# Reading a minibinder's interface with Aim41

The starting design is a 67-residue minibinder that lays two helices against a mostly helical surface of its target, Altered inheritance of mitochondria protein 41 (Aim41) from Agaricomycetes. Every structure and binding effect here is inferred by computation, not measured.

Target: MADMRERLQSAVKTAMKSKDTATSTTLRSILSEVYARDKGTDGKAAPSVILEIMRKATTRRTDAAIEFEKASRPDLAEKERKEAALISDFLPPLLTEAQVDEVLNNIFKEHPLGSGDPRKHLGQVYKIFYSQIERFQVDPNLVKERAQALATNQS

Starting design: MLSKKEKKEEKKRRRLAARQGAKIMLYIIPKIFMIINPDEDDEITDILLKIINELDVFLYNYFQRLA

Folding the sequences together gives this model.
């Protein structure tokens, strides 16, 4: 997969040259946080950090849209939602329930739960899961729900 | 005096206003860019983006302190 930092930088350059101010301004706001992180930490922000910045920026915008609706400003709410959608188009999709189930079932197959309460072993399951799957690729609540459901089915 | 709920809502409005102010500042820079670089020269674009990136970081840090 192409480097997200380079994808964002290239998209900003393209948007600036094509006079797409909405796109360039939105992506520049993401990069400004990335570059600020680069200067205030141990070296350049890791790709996972950049993805977390982008997911948080998406959430801030959908939250702001809710606030603008409450303030009777649907025009501003729509702008926030469009910005959120733009950022989301760069993000890899989160793993689906089926994809999470496939990974978890593989883990249960290779590391069968012993006797006793299967939920006591979920800590190990999460450790193995996150050794294979990057945390930004998945909703952690979904992982918990599916792991618990599948562990119950194994017992 | 404002109630606890009214103070919380005022803080939200102030944060939204600060974010709108930051957006306006960020929005102006591309328009200046188009004035300075009307031919959309690739090398000039790269130079200007380096300058813009430093200004963007400054504005990000500034508005983080306000919000």
């Amino acid at each position: 997969m192409a480097d997200m930092r380079e994808r964002l930088q290239s998209a900003v350059k393209t948007a600036m040259k094509s006079k797409d101010t909405a796109t360039s301004t939105t992506l520049r706001s993401i990069l400004s946080e990335v570059y600020a992180r680069d200067k205030g930490t141990d070296g350049k922000a890791a790709p996972s950090v950049i993805l977390e910045i982008m997911r948080k920026a998406t959430t801030r915008r959908t939250d702001a849209a809710i606030e603008f609706e409450k303030a009777s400003r649907p025009d501003l709410a729509e702008k926030e939602r469009k910005e959120a959608a733009l950022i989301s188009d760069f993000l890899p999709p989160l793993l689906t329930e089926a994809q999470v189930d496939e990974v978890l079932n593989n883990i249960f197959k290779e590391h069968p739960l012993g006797s006793g309460d299967p939920r006591k072993h979920l800590g190990q399951v999460y450790k193995i899961f996150y050794s294979q799957i990057e945390r930004f690729q998945v909703d952690p609540n979904l992982v918990k729900e599916r792991a618990q459901a599948l562990a119950t089915n194994q017992s | 005096m404002l109630s606890k709920k009214e103070k919380k809502e005022e803080k939200k409005r102030r944060r939204l206003a600060a974010r709108q102010g930051a957006k306006i500042m960020l929005y102006i820079i591309p328009k200046i860019f188009m004035i300075i670089n009307p031919d959309e020269d690739d090398e000039i674009t790269d130079i200007l983006l380096k300058i813009i990136n430093e200004l963007d970081v400054f504005l990000y840090n500034y508005f983080q302190r306000l919000a």

Binder helix 1 runs from target Glu67 and Phe68, past the acidic Glu80 and Glu83, to Met16. Helix 2 returns along target Lys13, Tyr35 and Ala36, and both helices reach target Arg28. Each candidate swaps binder residues in the parent sequence, the best design so far, and is judged against it.

## 1. P30L

Binder Pro30, in helix 1, rests against target Met16 and Arg28. The P30L mutant is classified as affinity-reducing in the prediction. No reliable pose emerges; perhaps branched leucine fits poorly where the compact ring sits.

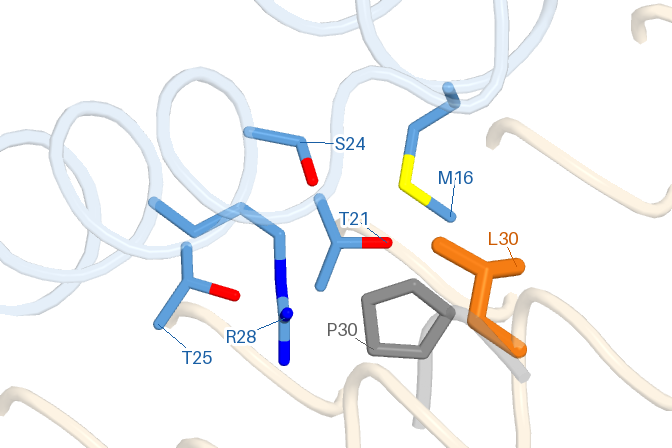
P30L laid onto the parent's pose near target Met16 and Arg28, with the old side chain gray, the new one orange and target residues blue. Each close-up shows one of several predicted models, with close polar atoms joined by dashes; the text follows the consensus of the predictions, so the two can differ.

## 2. F33S/L49E

Binder Phe33 has no steady target partner, while Leu49 in helix 2 touches target Lys13 and Met16. For this variant, predicted binding deteriorates sharply. Its placement is uncertain. Both swaps replace hydrophobic side chains with polar ones, which could disturb the interface or the binder's fold.

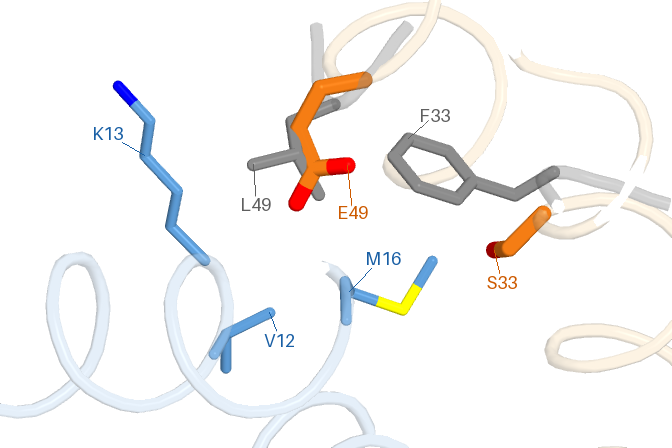
F33S/L49E laid onto the parent's pose beside target Val12, Lys13 and Met16.

## 3. Y27E/L49I

Binder Tyr27 in helix 1 touches target Thr21, and Leu49 meets target Lys13 and Met16. Y27E/L49I is predicted to leave complex formation essentially unaffected. Glu27 keeps target Thr21, adds Thr25 and forms a salt bridge with Lys79, while Ile49 preserves leucine's contacts. The cost of stripping water from the charges may offset their attraction. Neither swap is kept.

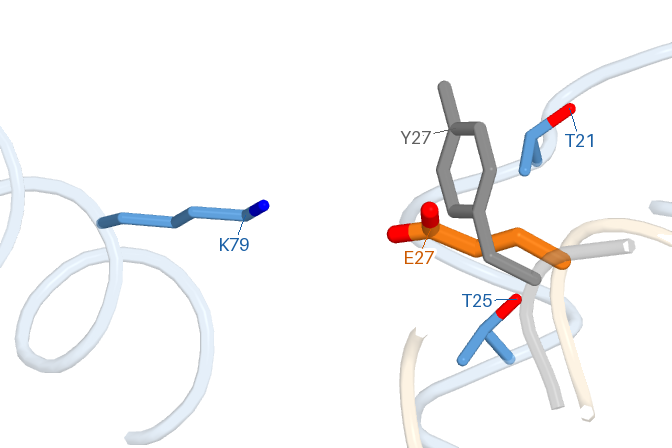
Y27E with target Thr21, Thr25 and Lys79.

## 4. I52Y

Binder Ile52, in helix 2, lies against target Arg28. The mutant's computed classification is strongly affinity-reducing. No dependable pose results, but tyrosine's long ring may be too bulky here.

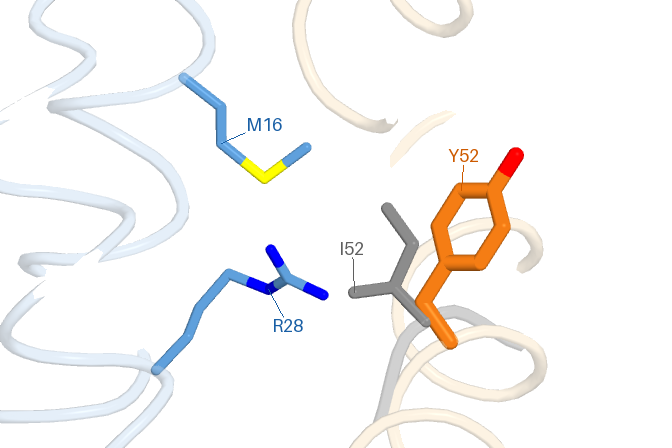
I52Y near target Met16 and Arg28.

## 5. K12Y/R19K

In helix 1, binder Lys12 pairs with target Glu67; Arg19 pairs with target Glu80, close to the like-charged Arg61. For this variant, binding is expected to deteriorate. Losing salt bridges could be responsible, but the pose is unresolved and neither swap is isolated.

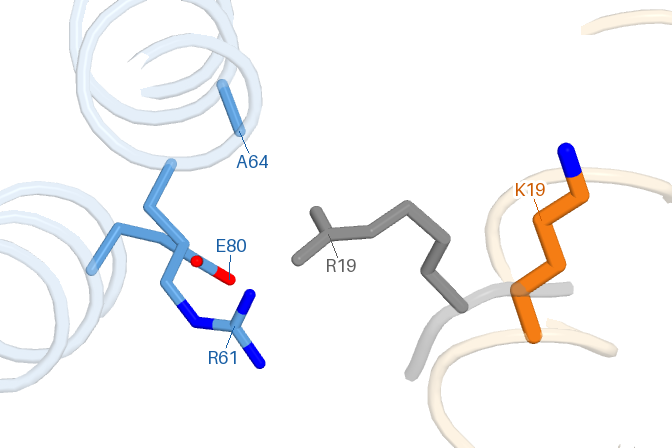
R19K near target Arg61, Ala64 and Glu80.

## 6. I29E/E54W

Binder Ile29 makes no lasting target contact, while Glu54 forms a salt bridge with target Lys39. I29E/E54W is predicted to disfavor complex formation. Without a trustworthy pose, either a new charge in helix 1 or a lost one in helix 2 could explain it.

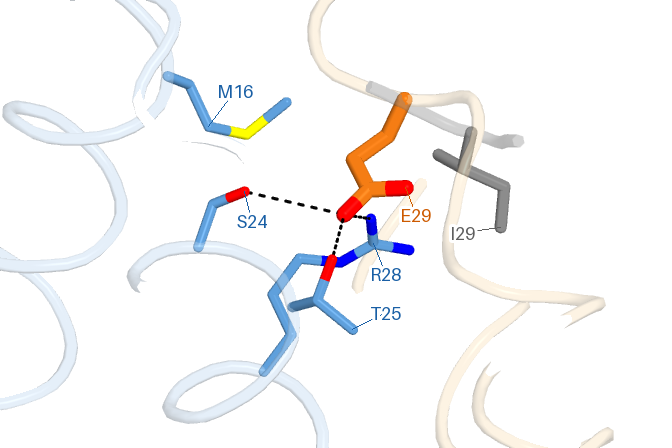
I29E with target Met16, Ser24, Thr25 and Arg28.

## 7. A22F/Y27E

Binder Ala22 in helix 1 has no consistent target contact, and Tyr27 touches target Thr21. The predicted classification is strongly affinity-enhancing, and this candidate becomes the parent sequence.

Phe22 settles against target Ser29, and Glu27 again engages target Thr21, Thr25 and Lys79. Binder Leu26 gains target Thr25, while binder Leu16 loses target Glu67. The aromatic ring may fill space that alanine leaves empty. Candidate 3 suggests Y27E is insufficient, but A22F is untested alone, so the gain belongs to the pair.

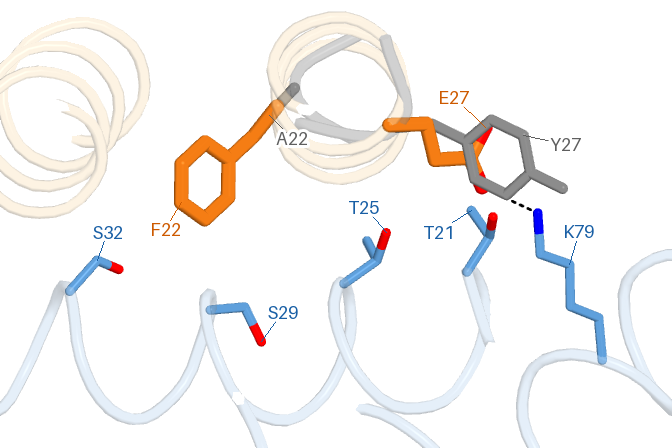
A22F/Y27E with target Thr21, Thr25, Ser29 and Lys79.

## 8. Q20R

Binder Gln20 touches target Phe68 and hydrogen-bonds to Glu80. For the Q20R variant, modelled binding persists about unchanged. Arg20 meets target Leu76 instead, and binder Leu16 regains target Glu67. The trade seems even, and the parent sequence stays.

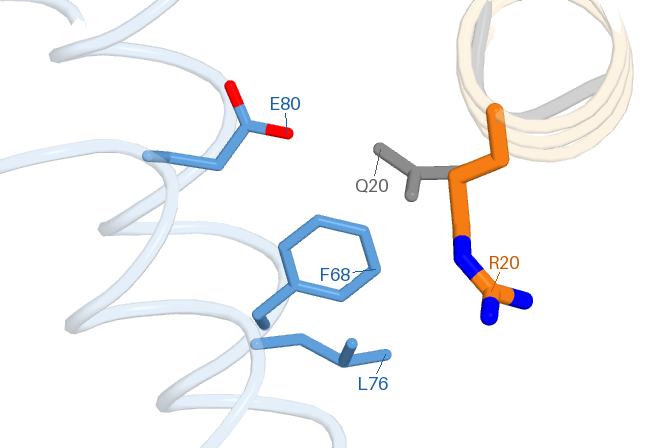
Q20R among target Phe68, Leu76 and Glu80.

## 9. R19K/L49A

Binder Arg19 now lies against the like-charged target Arg60, and Leu49 touches target Lys13 and Met16. R19K/L49A is expected to disfavor complex formation. Lys19 sits near target Arg61, still facing positive charge, and Ala49 loses steady contact. Lost hydrophobic packing is a plausible cause, although R19K also appears in candidate 5 and may contribute.

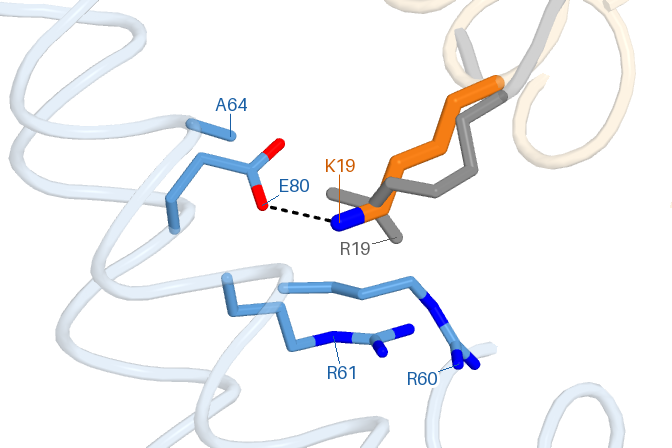
R19K with target Arg60, Arg61 and Glu80.

## 10. M34Y

Binder Met34, late in helix 1, touches Lys19 in a target loop. The mutant is computed to be affinity-enhancing and becomes the parent sequence.

Tyr34 keeps that contact, leans on target Met16 and hydrogen-bonds to its backbone. A ring tipped with a hydroxyl probably suits this spot by offering packing and polarity together. Binder Phe33 and Thr45 gain target Met16 and Lys17, respectively. Binder Leu49 loses target Met16, and binder Glu40 loses a salt bridge to target Lys19.

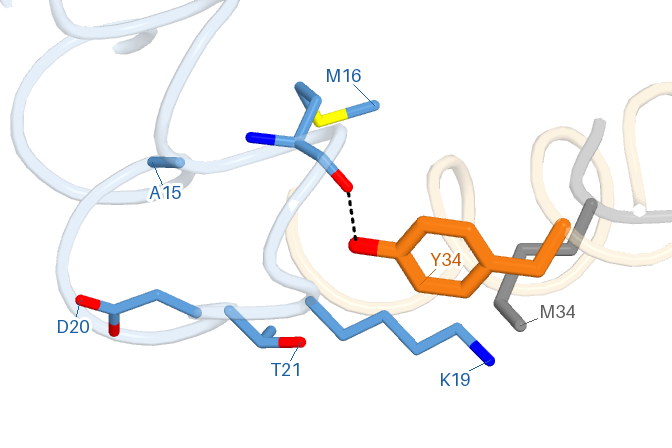
M34Y beside target Ala15, Met16 and Lys19.

## 11. P30K

Binder Pro30 now rests on target Met16. For the P30K variant, predicted binding holds roughly steady, and the swap is not kept. Lys30 retains that contact and hydrogen-bonds to target Thr21. Binder Leu49 regains target Met16, but binder Ile52 loses target Arg28. Flexible, polar-tipped lysine may adapt where leucine does not, though the parents differ.

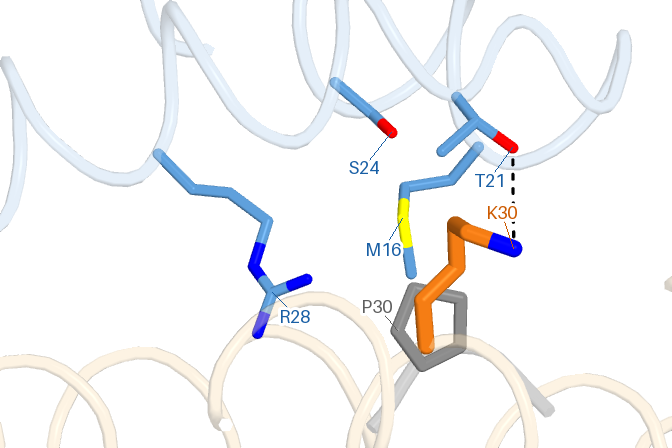
P30K near target Met16, Thr21 and Arg28.

## 12. E40G/L49I

Glu40 in the binder's loop touches target Lys17, and Leu49 touches target Lys13. E40G/L49I is expected to leave complex formation largely unaffected and is not carried forward. Gly40 only grazes its partner, while Ile49 keeps leucine's contact, suggesting that the loop side chain matters little.

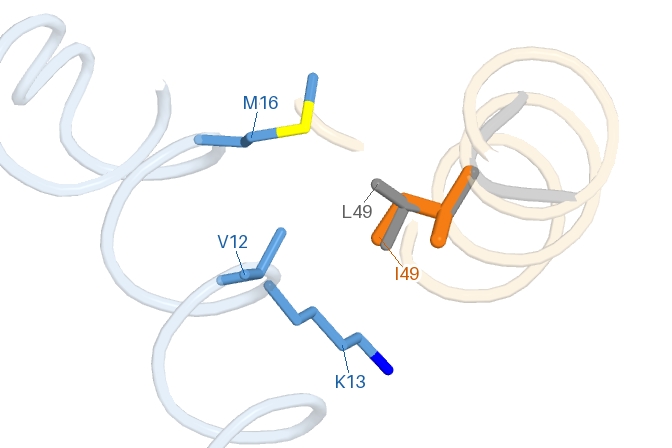
L49I beside target Val12, Lys13 and Met16.

## 13. K23D/L49M

Binder Lys23 in helix 1 bridges target Glu80 and Glu83, near Arg61; Leu49 touches target Lys13. The predicted classification is affinity-reducing. Asp23 loses the bridges and faces the like-charged target Glu83, while Met49 shifts to target Val12 and Met16. Binder Arg19 picks up target Glu80. Charge reversal is a plausible cost, but the swaps are not separated.

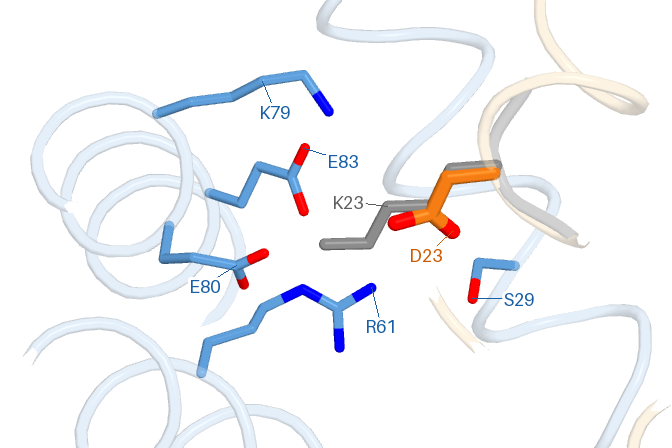
K23D among target Arg61, Glu80 and Glu83.

## 14. E40D/V57I

Binder Glu40 touches target Lys17, and Val57 in helix 2 nestles against target Tyr35, Ala36 and Lys39. For this variant, computed binding stays about the same, and the parent sequence stands. Asp40 makes a backbone hydrogen bond with target Lys17, and Ile57 keeps valine's partners. These conservative swaps probably change too little to matter.

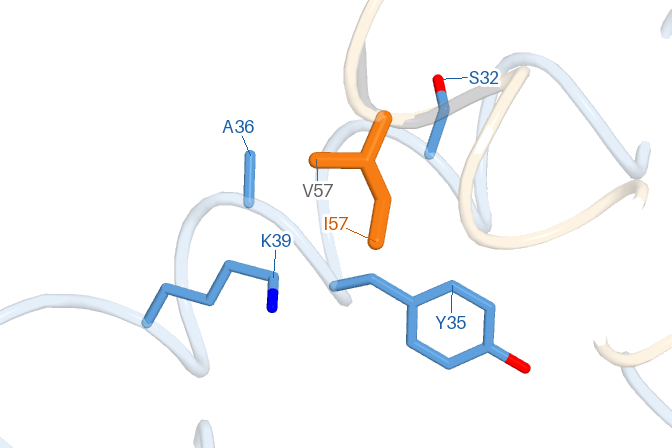
V57I with target Tyr35, Ala36 and Lys39.

## 15. L26Q/I29S

Binder Leu26 covers target Thr25, Arg28 and Ser29, with a backbone hydrogen bond to that arginine, which binder Ile29 just brushes. L26Q/I29S is predicted to disfavor complex formation. Gln26 keeps the hydrogen bond but loses packing against the arginine, and Ser29 remains peripheral. This stretch of helix 1 may need hydrophobic side chains.

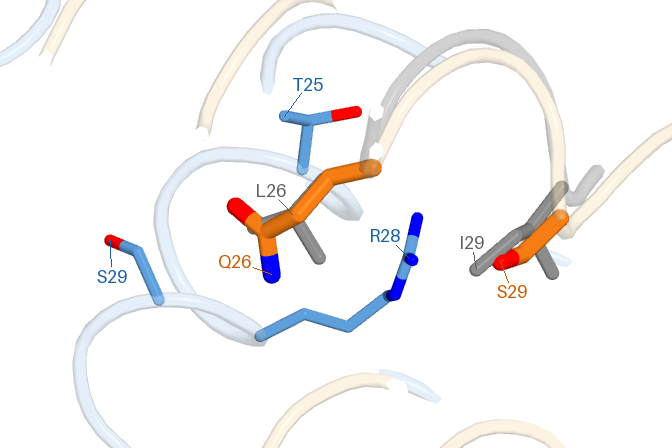
L26Q/I29S near target Thr25, Arg28 and Ser29.

## 16. N61I

Binder Asn61, late in helix 2, grazes target Ala36. The mutant is predicted to be affinity-neutral and is not kept. Ile61 is equally marginal, so its hydrophobic surface probably finds little to cover.

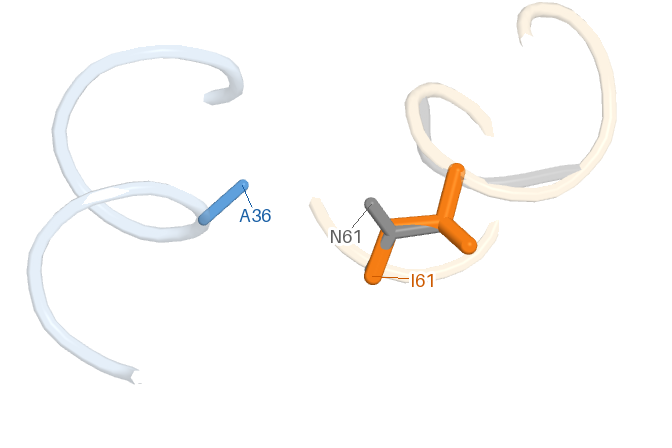
N61I beside target Ala36.

## 17. I29W

Binder Ile29 only skims target Arg28. For the I29W variant, modelled binding deteriorates. Trp29 gains no firmer contact, while binder Leu26 and Glu27 lose target Thr25, and binder Phe33 loses target Met16. Together with the glutamate and serine variants, this suggests that a medium-sized hydrophobic residue here helps position its neighbors.

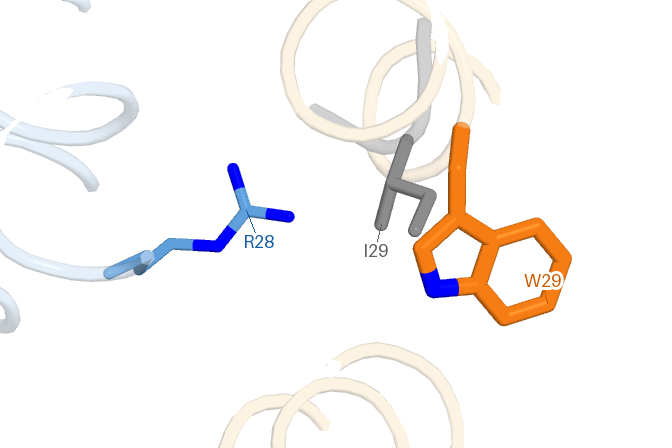
I29W near target Arg28.

## 18. E27Q

Binder Glu27 touches target Thr21 and Thr25 and pairs with Lys79. E27Q is predicted to leave complex formation about unchanged, so glutamate stays. Gln27 keeps the threonine contacts without the salt bridge, suggesting that the charge adds little.

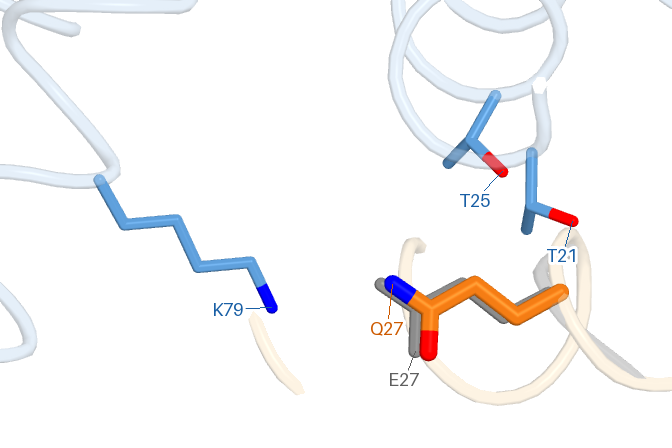
E27Q with target Thr21, Thr25 and Lys79.

## 19. K23Q/D42G

Binder Lys23 pairs with target Glu80 and Glu83, and Asp42 in helix 2 with target Lys13 and Lys17. The computed classification is strongly affinity-reducing. Gln23 makes a backbone hydrogen bond with target Arg28, and Gly42 scarcely reaches the lysines. The former bridges vanish, as does binder Lys12's to target Glu67. Losing charge pairing on both helices probably explains the drop, though neither swap is isolated.

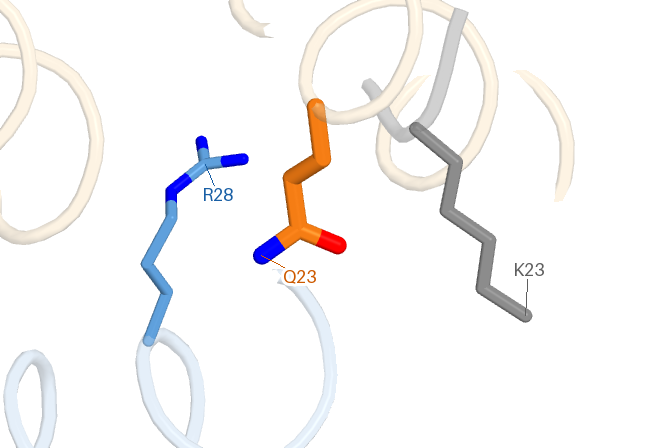
K23Q near target Arg28, with the old binder laid onto the new pose.

## The best design and what this target wants

Candidate 10, carrying A22F/Y27E/M34Y, is the best overall. It is predicted to bind far better than the start, with a confidently modelled interface.

Final design: MLSKKEKKEEKKRRRLAARQGFKIMLEIIPKIFYIINPDEDDEITDILLKIINELDVFLYNYFQRLA

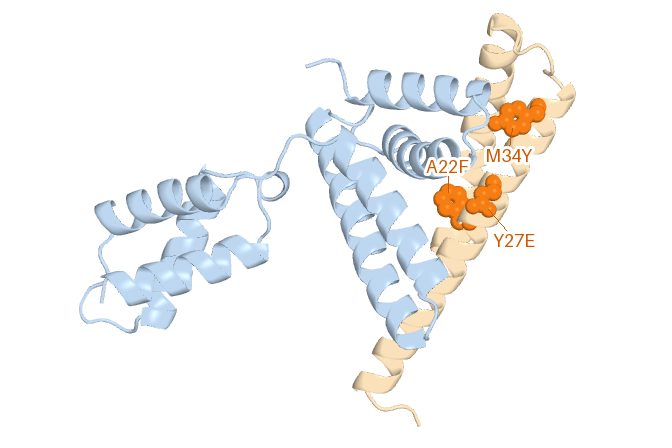
The final complex, with the target pale blue, the binder pale orange and the A22F/Y27E/M34Y side chains as orange spheres.

The predictions favor aromatic side chains on binder helix 1: Tyr34 against target Met16 and Lys19, and Phe22, introduced with Glu27, against target Ser29. Binder position 27 accepts glutamine too. They also favor retaining complementary charges, with binder Lys23 facing target Glu80 and Glu83, and binder Asp42 facing target Lys13 and Lys17.

Medium-sized hydrophobic residues appear to suit binder positions 26, 29, 49, 52 and 57, while positions 20, 40 and 61 tolerate the swaps tried. Single swaps argue against leucine at 30 and bulky aromatics at 29 or 52. Paired swaps caution, less specifically, against removing the charges at 23 and 42 or making positions 26, 29, 33 and 49 polar.